# Side chains at the interface of a ComFB minibinder

Our target is the competence protein ComFB from Cyanophyceae, possibly a single domain of it.

Target sequence: MSKKLLNLTLPIVLEEIENVLATYPKYPYQQAFSVSELRQDLVAYVLSRVPNKYAAVEETEPFVYQMGSSVYSSKQMLDIENCIHIGIQDILHVYHQTASRLARSLSTSHLAS

We start from a minibinder of 63 residues, with two helices facing the target.

Starting design: MTEEQKRILKKHFAEYDKIAKIFKKGLAKFRKAGDKEGFAKLYDKYAAFQNASPRFALSVLRS

In silico complex, binder last:
Amino acid sequence: MSKKLLNLTLPIVLEEIENVLATYPKYPYQQAFSVSELRQDLVAYVLSRVPNKYAAVEETEPFVYQMGSSVYSSKQMLDIENCIHIGIQDILHVYHQTASRLARSLSTSHLAS
Amino acid sequence: MTEEQKRILKKHFAEYDKIAKIFKKGLAKFRKAGDKEGFAKLYDKYAAFQNASPRFALSVLRS
């Protein structure tokens, strides 16, 4: 009999990212985070800043038998949501700064050749 | 697992999904409105609902 270690936080954060993004305008927010790399950056951002929860589950039994309770309190869920809001703003801000810098660099290089 | 146990659990999880959707719609309304108190109160009720489902499923499998 063997057990598998599962991160319970990841699926919760993935769902909460969708829920929070739905409160934002489609442009530029939802569109930007439909890009796989930016979405992955947001997931990593949040996972790095919230408490992670794990369960050891029996490989021979459905996970449903071992789900006992909600993983986070309502206060913790509100904190996760706040982290997502901050991450959306931080990542999008960096993305736009990087894109602007690259565009200027490419224009300068093109003119110098 | 017997065919009867499968039928009972299938019905249970179908009803669970219907109720969960109602909770999630309410949570979305509070989230969009910025009503943190309403969100927390509804979330606590949703959590109690989530906790009841595994106990019922286990009781069916053990019967």

The site on ComFB includes an acidic patch made by E15, E16 and E81, a helical surface bearing S74, M77 and L78, and a stretch from F63 to M67 that leads into a loop rich in serine. All the structures and binding changes we discuss come from computation, and none has been measured. Each candidate is built on the working design, the best so far, and compared with it.

## F39→W

We begin in the binder's second helix, where F39, resting against the target's L78, becomes tryptophan. Predicted affinity is higher. W39 keeps L78 and also reaches the target's S74 and M77, so the larger ring probably covers more of this partly hydrophobic surface. We carry it forward.

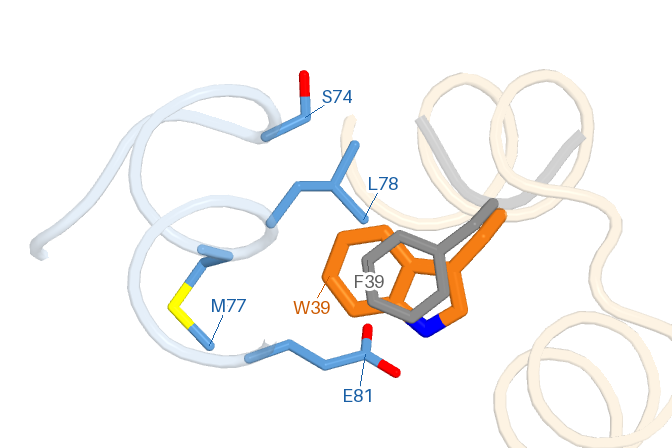
F39→W beside target S74, M77, L78 and E81, with the old side chain gray, the new one orange and target residues blue. The close-ups each come from a single predicted structure, whose polar contacts are dashed; the text goes by what most predictions agree on, which may be fewer bonds.

## Y43→T and L58→V

This candidate changes two residues in the same helix. Y43 hydrogen-bonds to the backbone of target Y72 and lies against S73, S74 and M77, while L58 meets target Y65. Computed binding goes down sharply, and the binder has no reliable placement. Both replacements are shorter and β-branched, which could cost reach and helix stability, but we cannot separate their effects.

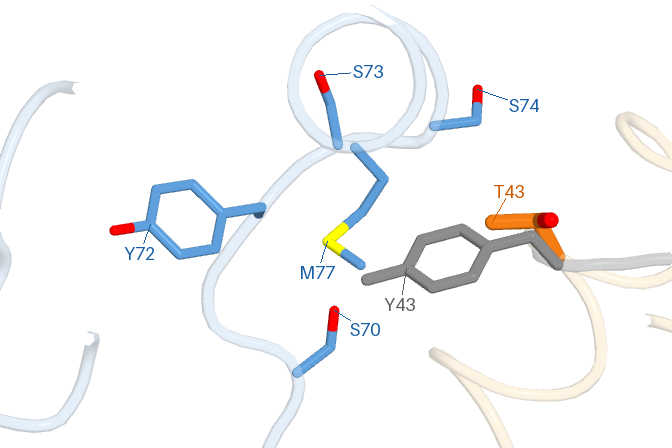
Y43→T laid onto the earlier design's pose, near target S70, Y72, S73, S74 and M77.

## Y16→N

In the binder's first helix, Y16 only grazes the target's G68. With asparagine there, predicted affinity is far lower and the complex becomes uncertain. So light a contact does not explain the loss; perhaps the ring also supports the binder's own fold.

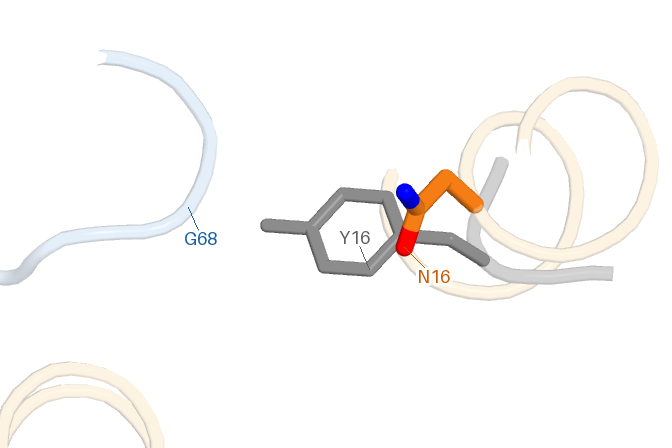
Y16→N laid onto the earlier design's pose, near target G68.

## L61→V

Near the end of the second helix, the binder's L61 has no consistent partner on the target. Changing it to valine leaves predicted binding essentially unchanged. V61 just brushes target F63, apparently too lightly to matter, and we keep leucine.

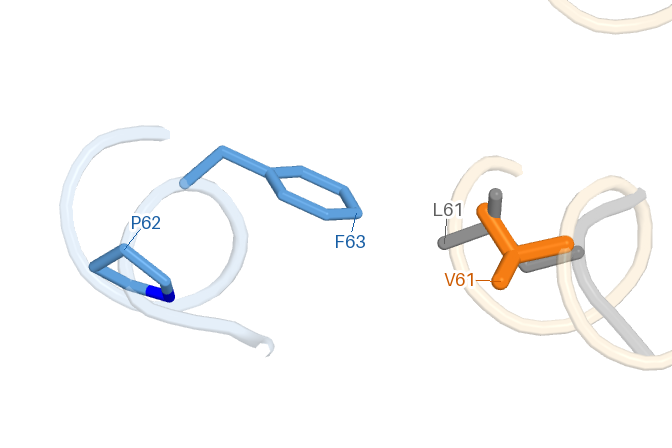
L61→V near target P62 and F63.

## K24→Y

K24, on the binder's first helix, forms a salt bridge with the target's E15. When it becomes tyrosine, predicted affinity decreases steeply, and no dependable binding arrangement emerges. A neutral ring cannot supply the charge pairing that lysine offers, which is the likely cause.

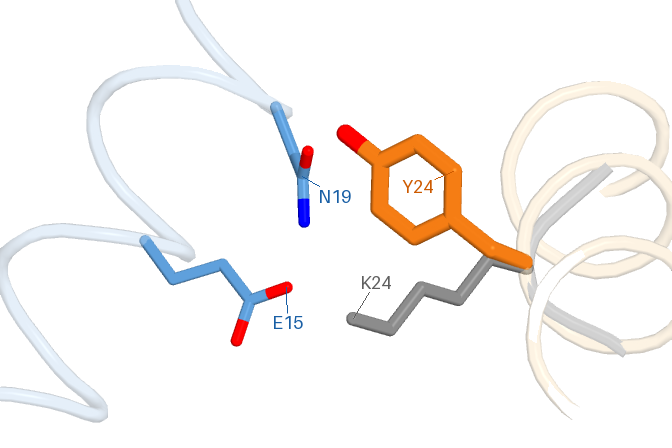
K24→Y laid onto the earlier design's pose, near target E15 and N19.

## F13→K and Q50→M

Here each helix takes a substitution. F13, in the first, sits against target M67, and Q50, in the second, skims target G68 and S70. Predicted binding is improved, and both enter the working design.

K13 contacts the target's Q66 and M67, and M50 settles against S69 and S70. Elsewhere, binder M1 picks up target F63 and binder H12 picks up M67, while binder Y43 loses its hydrogen bond to the target's Y72 backbone. Long, flexible side chains may fit this region better, though neither substitution can claim the gain alone.

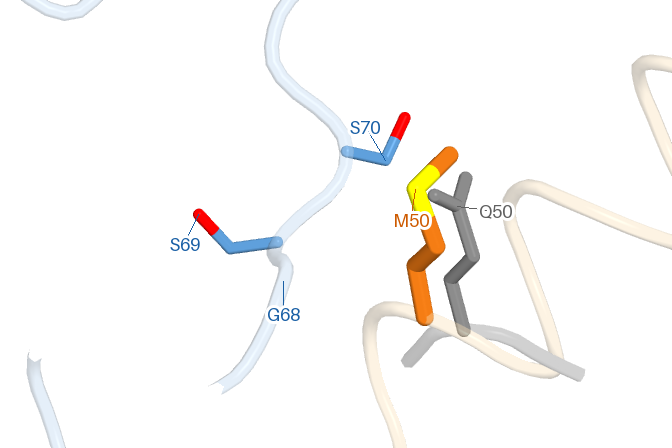
Q50→M beside target G68, S69 and S70.

## D17→R

Now we reverse a charge at D17, a first-helix residue with no lasting target contact. Predicted affinity stays about the same. Arginine finds no partner either, and binder M1 loses its contact with target F63. A positive charge seems to offer little without an acidic group in reach, so D17 stays.

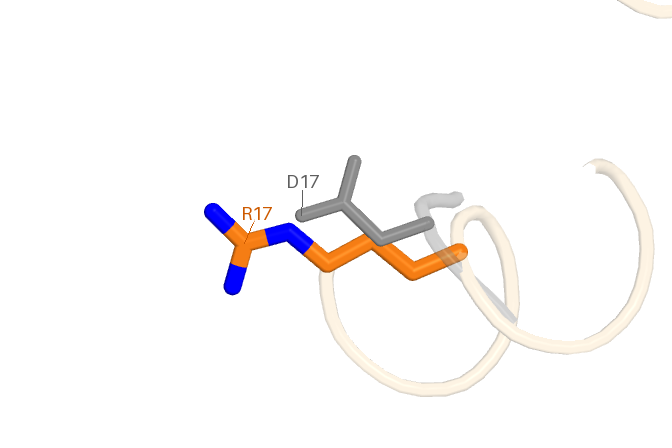
D17→R, with no target residue close enough to be drawn.

## Y43→D

The binder's Y43, now lying against target S74 and M77, becomes aspartate. Predicted binding is greatly reduced, with no trustworthy model of the complex. Aspartate removes the ring and would put a charge near a hydrophobic methionine, and either could contribute.

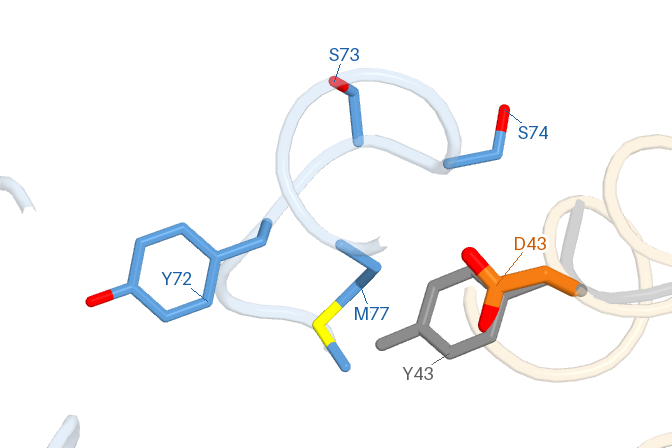
Y43→D laid onto the earlier design's pose, near target Y72, S73, S74 and M77.

## K24→N and N51→T

These substitutions involve the salt bridge from binder K24 to target E15 and the hydrogen bond from N51, in the second helix, to the backbone of target S70. Computed binding goes down a long way, and the binder's position is unresolved. Losing the charge at 24 would fit the tyrosine result, but threonine's share is unknown.

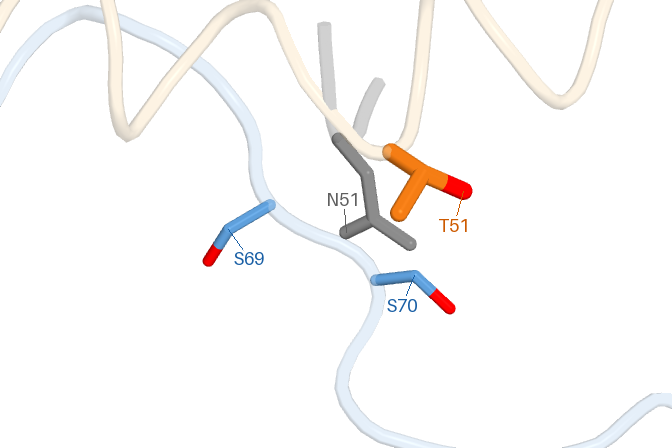
N51→T laid onto the earlier design's pose, near target S69 and S70.

## R31→S

From the binder's first helix, R31 makes salt bridges to target E16 and E81 and also leans on T23. Serine takes its place, and predicted affinity is much lower, without a convincing bound structure. Serine presumably lacks both the length and the charge to span those glutamates.

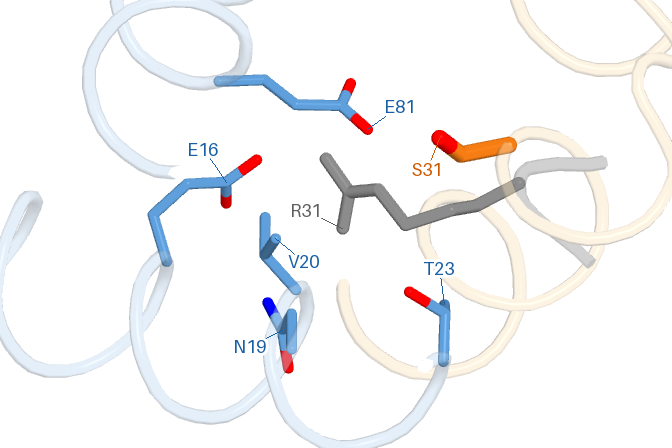
R31→S laid onto the earlier design's pose, near target E16, N19, V20, T23 and E81.

## Y43→L

What about leucine for the binder's Y43, against target S74 and M77? Predicted affinity decreases heavily, and the docking is uncertain. Leucine is a natural partner for methionine and sits well in helices, so hydrophobic character alone appears insufficient here.

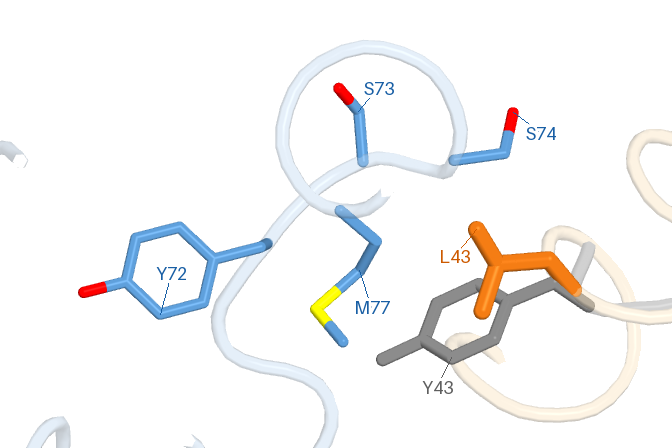
Y43→L laid onto the earlier design's pose, near target Y72, S73, S74 and M77.

## Y43→F

Phenylalanine keeps the ring that binder Y43 sets against target S74 and M77, removing only the hydroxyl. Predicted binding is severely reduced, again with no secure placement. That points to a role for the hydroxyl. It bonded to the target in earlier designs, but shows no steady bond in this one, so the contacts do not fully explain the result.

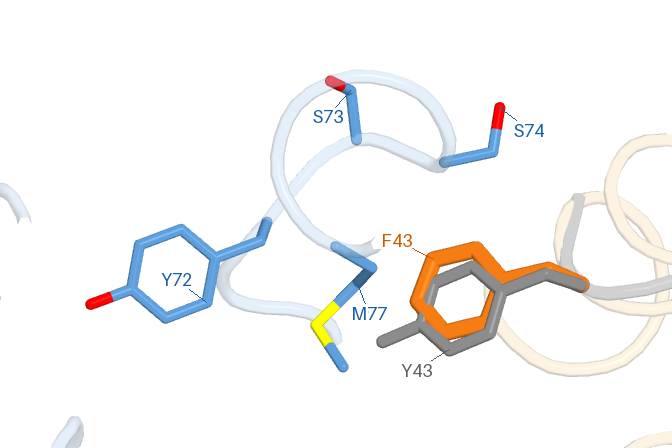
Y43→F laid onto the earlier design's pose, near target Y72, S73, S74 and M77.

## P54→Q

Further along the second helix, the binder's P54 makes only a glancing contact with target G68. With glutamine in its place, computed binding goes up. Q54 lies against target V64. The extra reach may help, as may restoring the backbone hydrogen-bond donor that proline lacks in a helix. Q54 joins the working design.

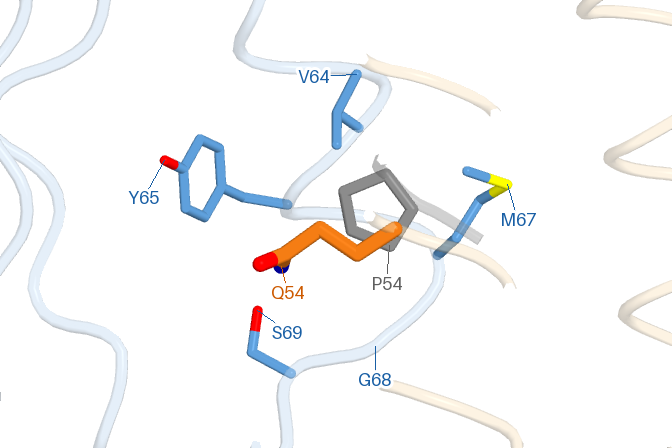
P54→Q near target V64, Y65, M67, G68 and S69.

## Y43→N

On this updated design, binder Y43 still meets target S74 and M77, and it now becomes asparagine. Predicted affinity is lower, so tyrosine stays.

N43 hydrogen-bonds to target S74 but gives up M77. Binder W39 and the backbone of A40 also engage S74, and binder R31 fits closer to target E81. A neutral polar group may replace part of what tyrosine does, although the changed background clouds comparison with the other replacements.

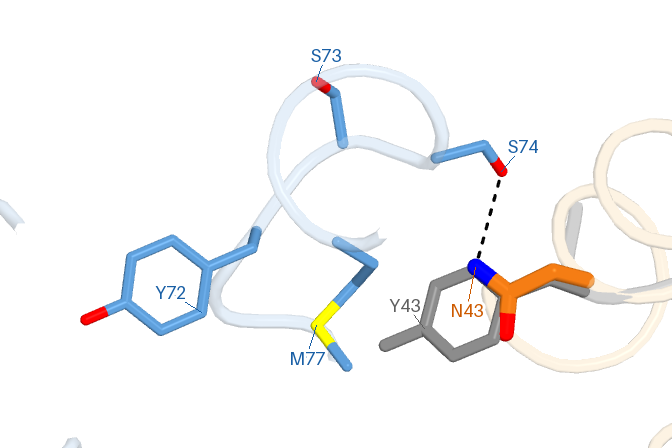
Y43→N near target Y72, S73, S74 and M77.

## K29→E

K29 belongs to the binder's first helix and has no regular contact with ComFB. Swapping it for glutamate leaves predicted binding effectively unchanged. E29 is equally unengaged, though binder R31 gains some packing against target E81. Charge away from the interface again seems to matter little, and we retain lysine.

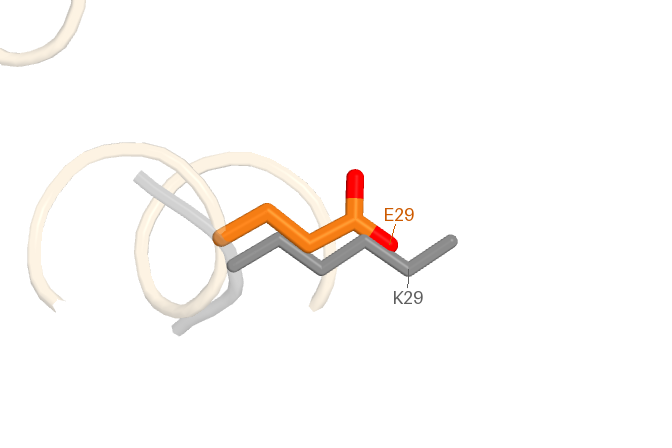
K29→E, with no target residue close enough to be drawn.

## W39→Y

The binder's W39, covering target M77 and L78, becomes tyrosine. Predicted affinity decreases. Y39 holds L78 but loses M77, and added contacts from binder K36 to target L78 and binder R31 to target E81 do not compensate. Like phenylalanine, tyrosine is probably too small to cover the patch, so we keep tryptophan.

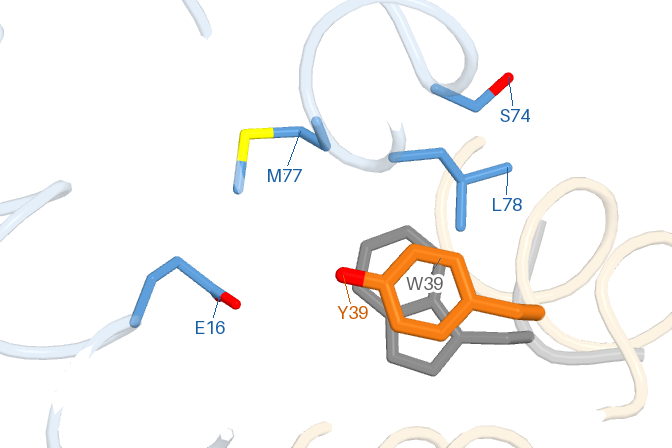
W39→Y near target E16, S74, M77 and L78.

## Q54→R

Arginine replaces the binder's Q54, which rests on target V64. Computed binding holds about level. R54 keeps V64 and extends to target Y65, but an extra contact need not bring a gain. Both residues may simply supply a flexible, helix-friendly side chain beside V64. Glutamine remains.

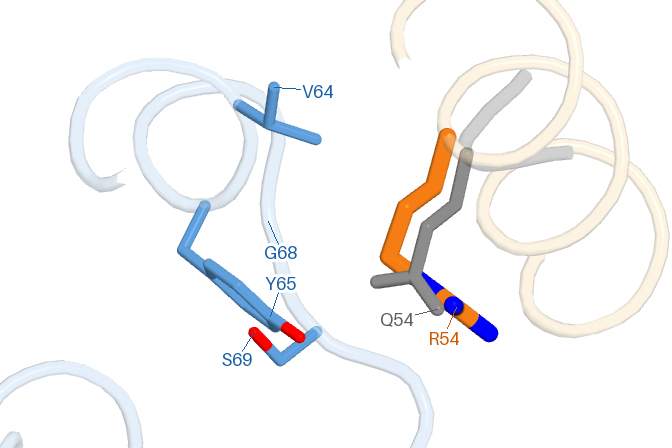
Q54→R near target V64, Y65, G68 and S69.

## K24→H and R31→Q

This candidate alters binder K24, paired with target E15, and binder R31, which bridges target E16 and E81 and touches N19 and T23. Predicted binding is strongly reduced.

H24 hydrogen-bonds to the target's E15 and N19, while Q31 touches T23 and hydrogen-bonds to E81 and H85. The salt bridges, however, are gone. We cannot apportion the loss, but largely neutral hydrogen bonding looks like a poor substitute for charge on this acidic patch.

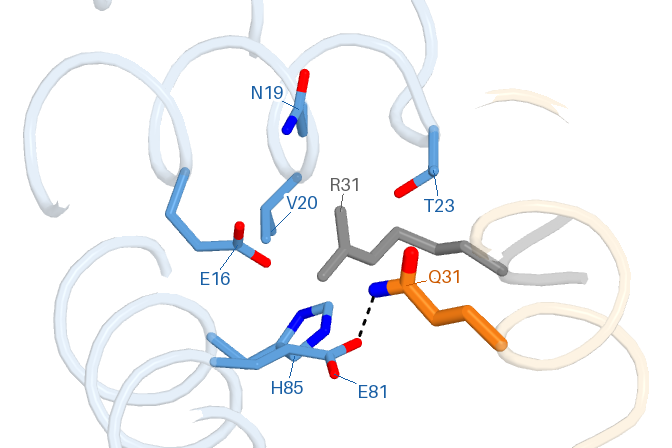
R31→Q near target E16, N19, V20, T23, E81 and H85.

## R31→I

Isoleucine replaces binder R31, with its salt bridges to target E16 and E81 and its contacts with N19 and T23. Computed binding goes down drastically, and the model cannot place the binder with confidence. Hydrophobic bulk apparently cannot stand in for a long, positive side chain, in keeping with the serine and glutamine candidates.

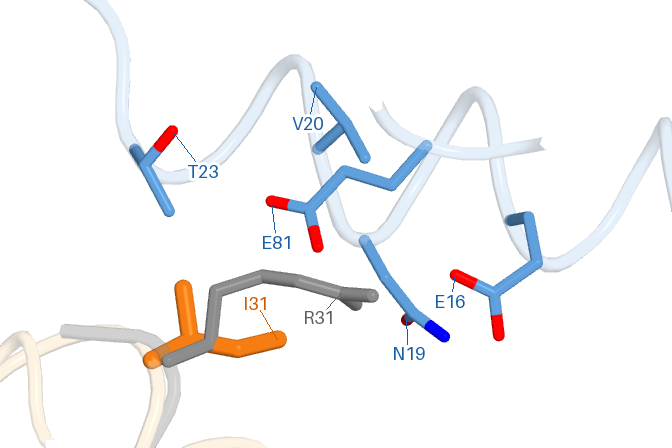
R31→I laid onto the earlier design's pose, near target E16, N19, V20, T23 and E81.

## The resulting design and what ComFB asks for

The best design overall carries F13→K, F39→W, Q50→M and P54→Q. Its predicted affinity is far higher than that of the starting design, and its interface is modelled with confidence.

Final design: MTEEQKRILKKHKAEYDKIAKIFKKGLAKFRKAGDKEGWAKLYDKYAAFMNASQRFALSVLRS

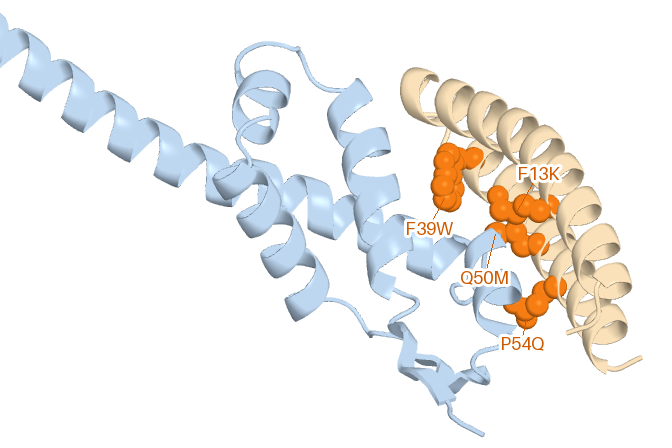
The final complex, with the target pale blue, the binder pale orange and side chains that differ from the start shown as orange spheres.

At the acidic patch, the predictions favor long, positive side chains: binder K24 for target E15, and binder R31 for target E16 and E81. On the neighboring surface, they favor the broad ring of binder W39 over target M77 and L78, and tyrosine specifically at binder position 43, against S74 and M77. Binder D44 adds a hydrogen bond to S74, though it is never varied.

Around the target's F63 to S70, they favor flexible side chains: binder K13 against F63 and M67 together with M50 along the loop, and glutamine or arginine at binder position 54 beside V64. They also prefer tyrosine to asparagine at binder position 16, which in the final model touches target M67 and hydrogen-bonds to its backbone.

Charge reversals at binder positions 17 and 29, or valine at 61, make little predicted difference. What the predictions tell us to avoid is neutralizing K24 or R31, shrinking the ring at 39, putting proline at 54, or replacing Y43, even with phenylalanine.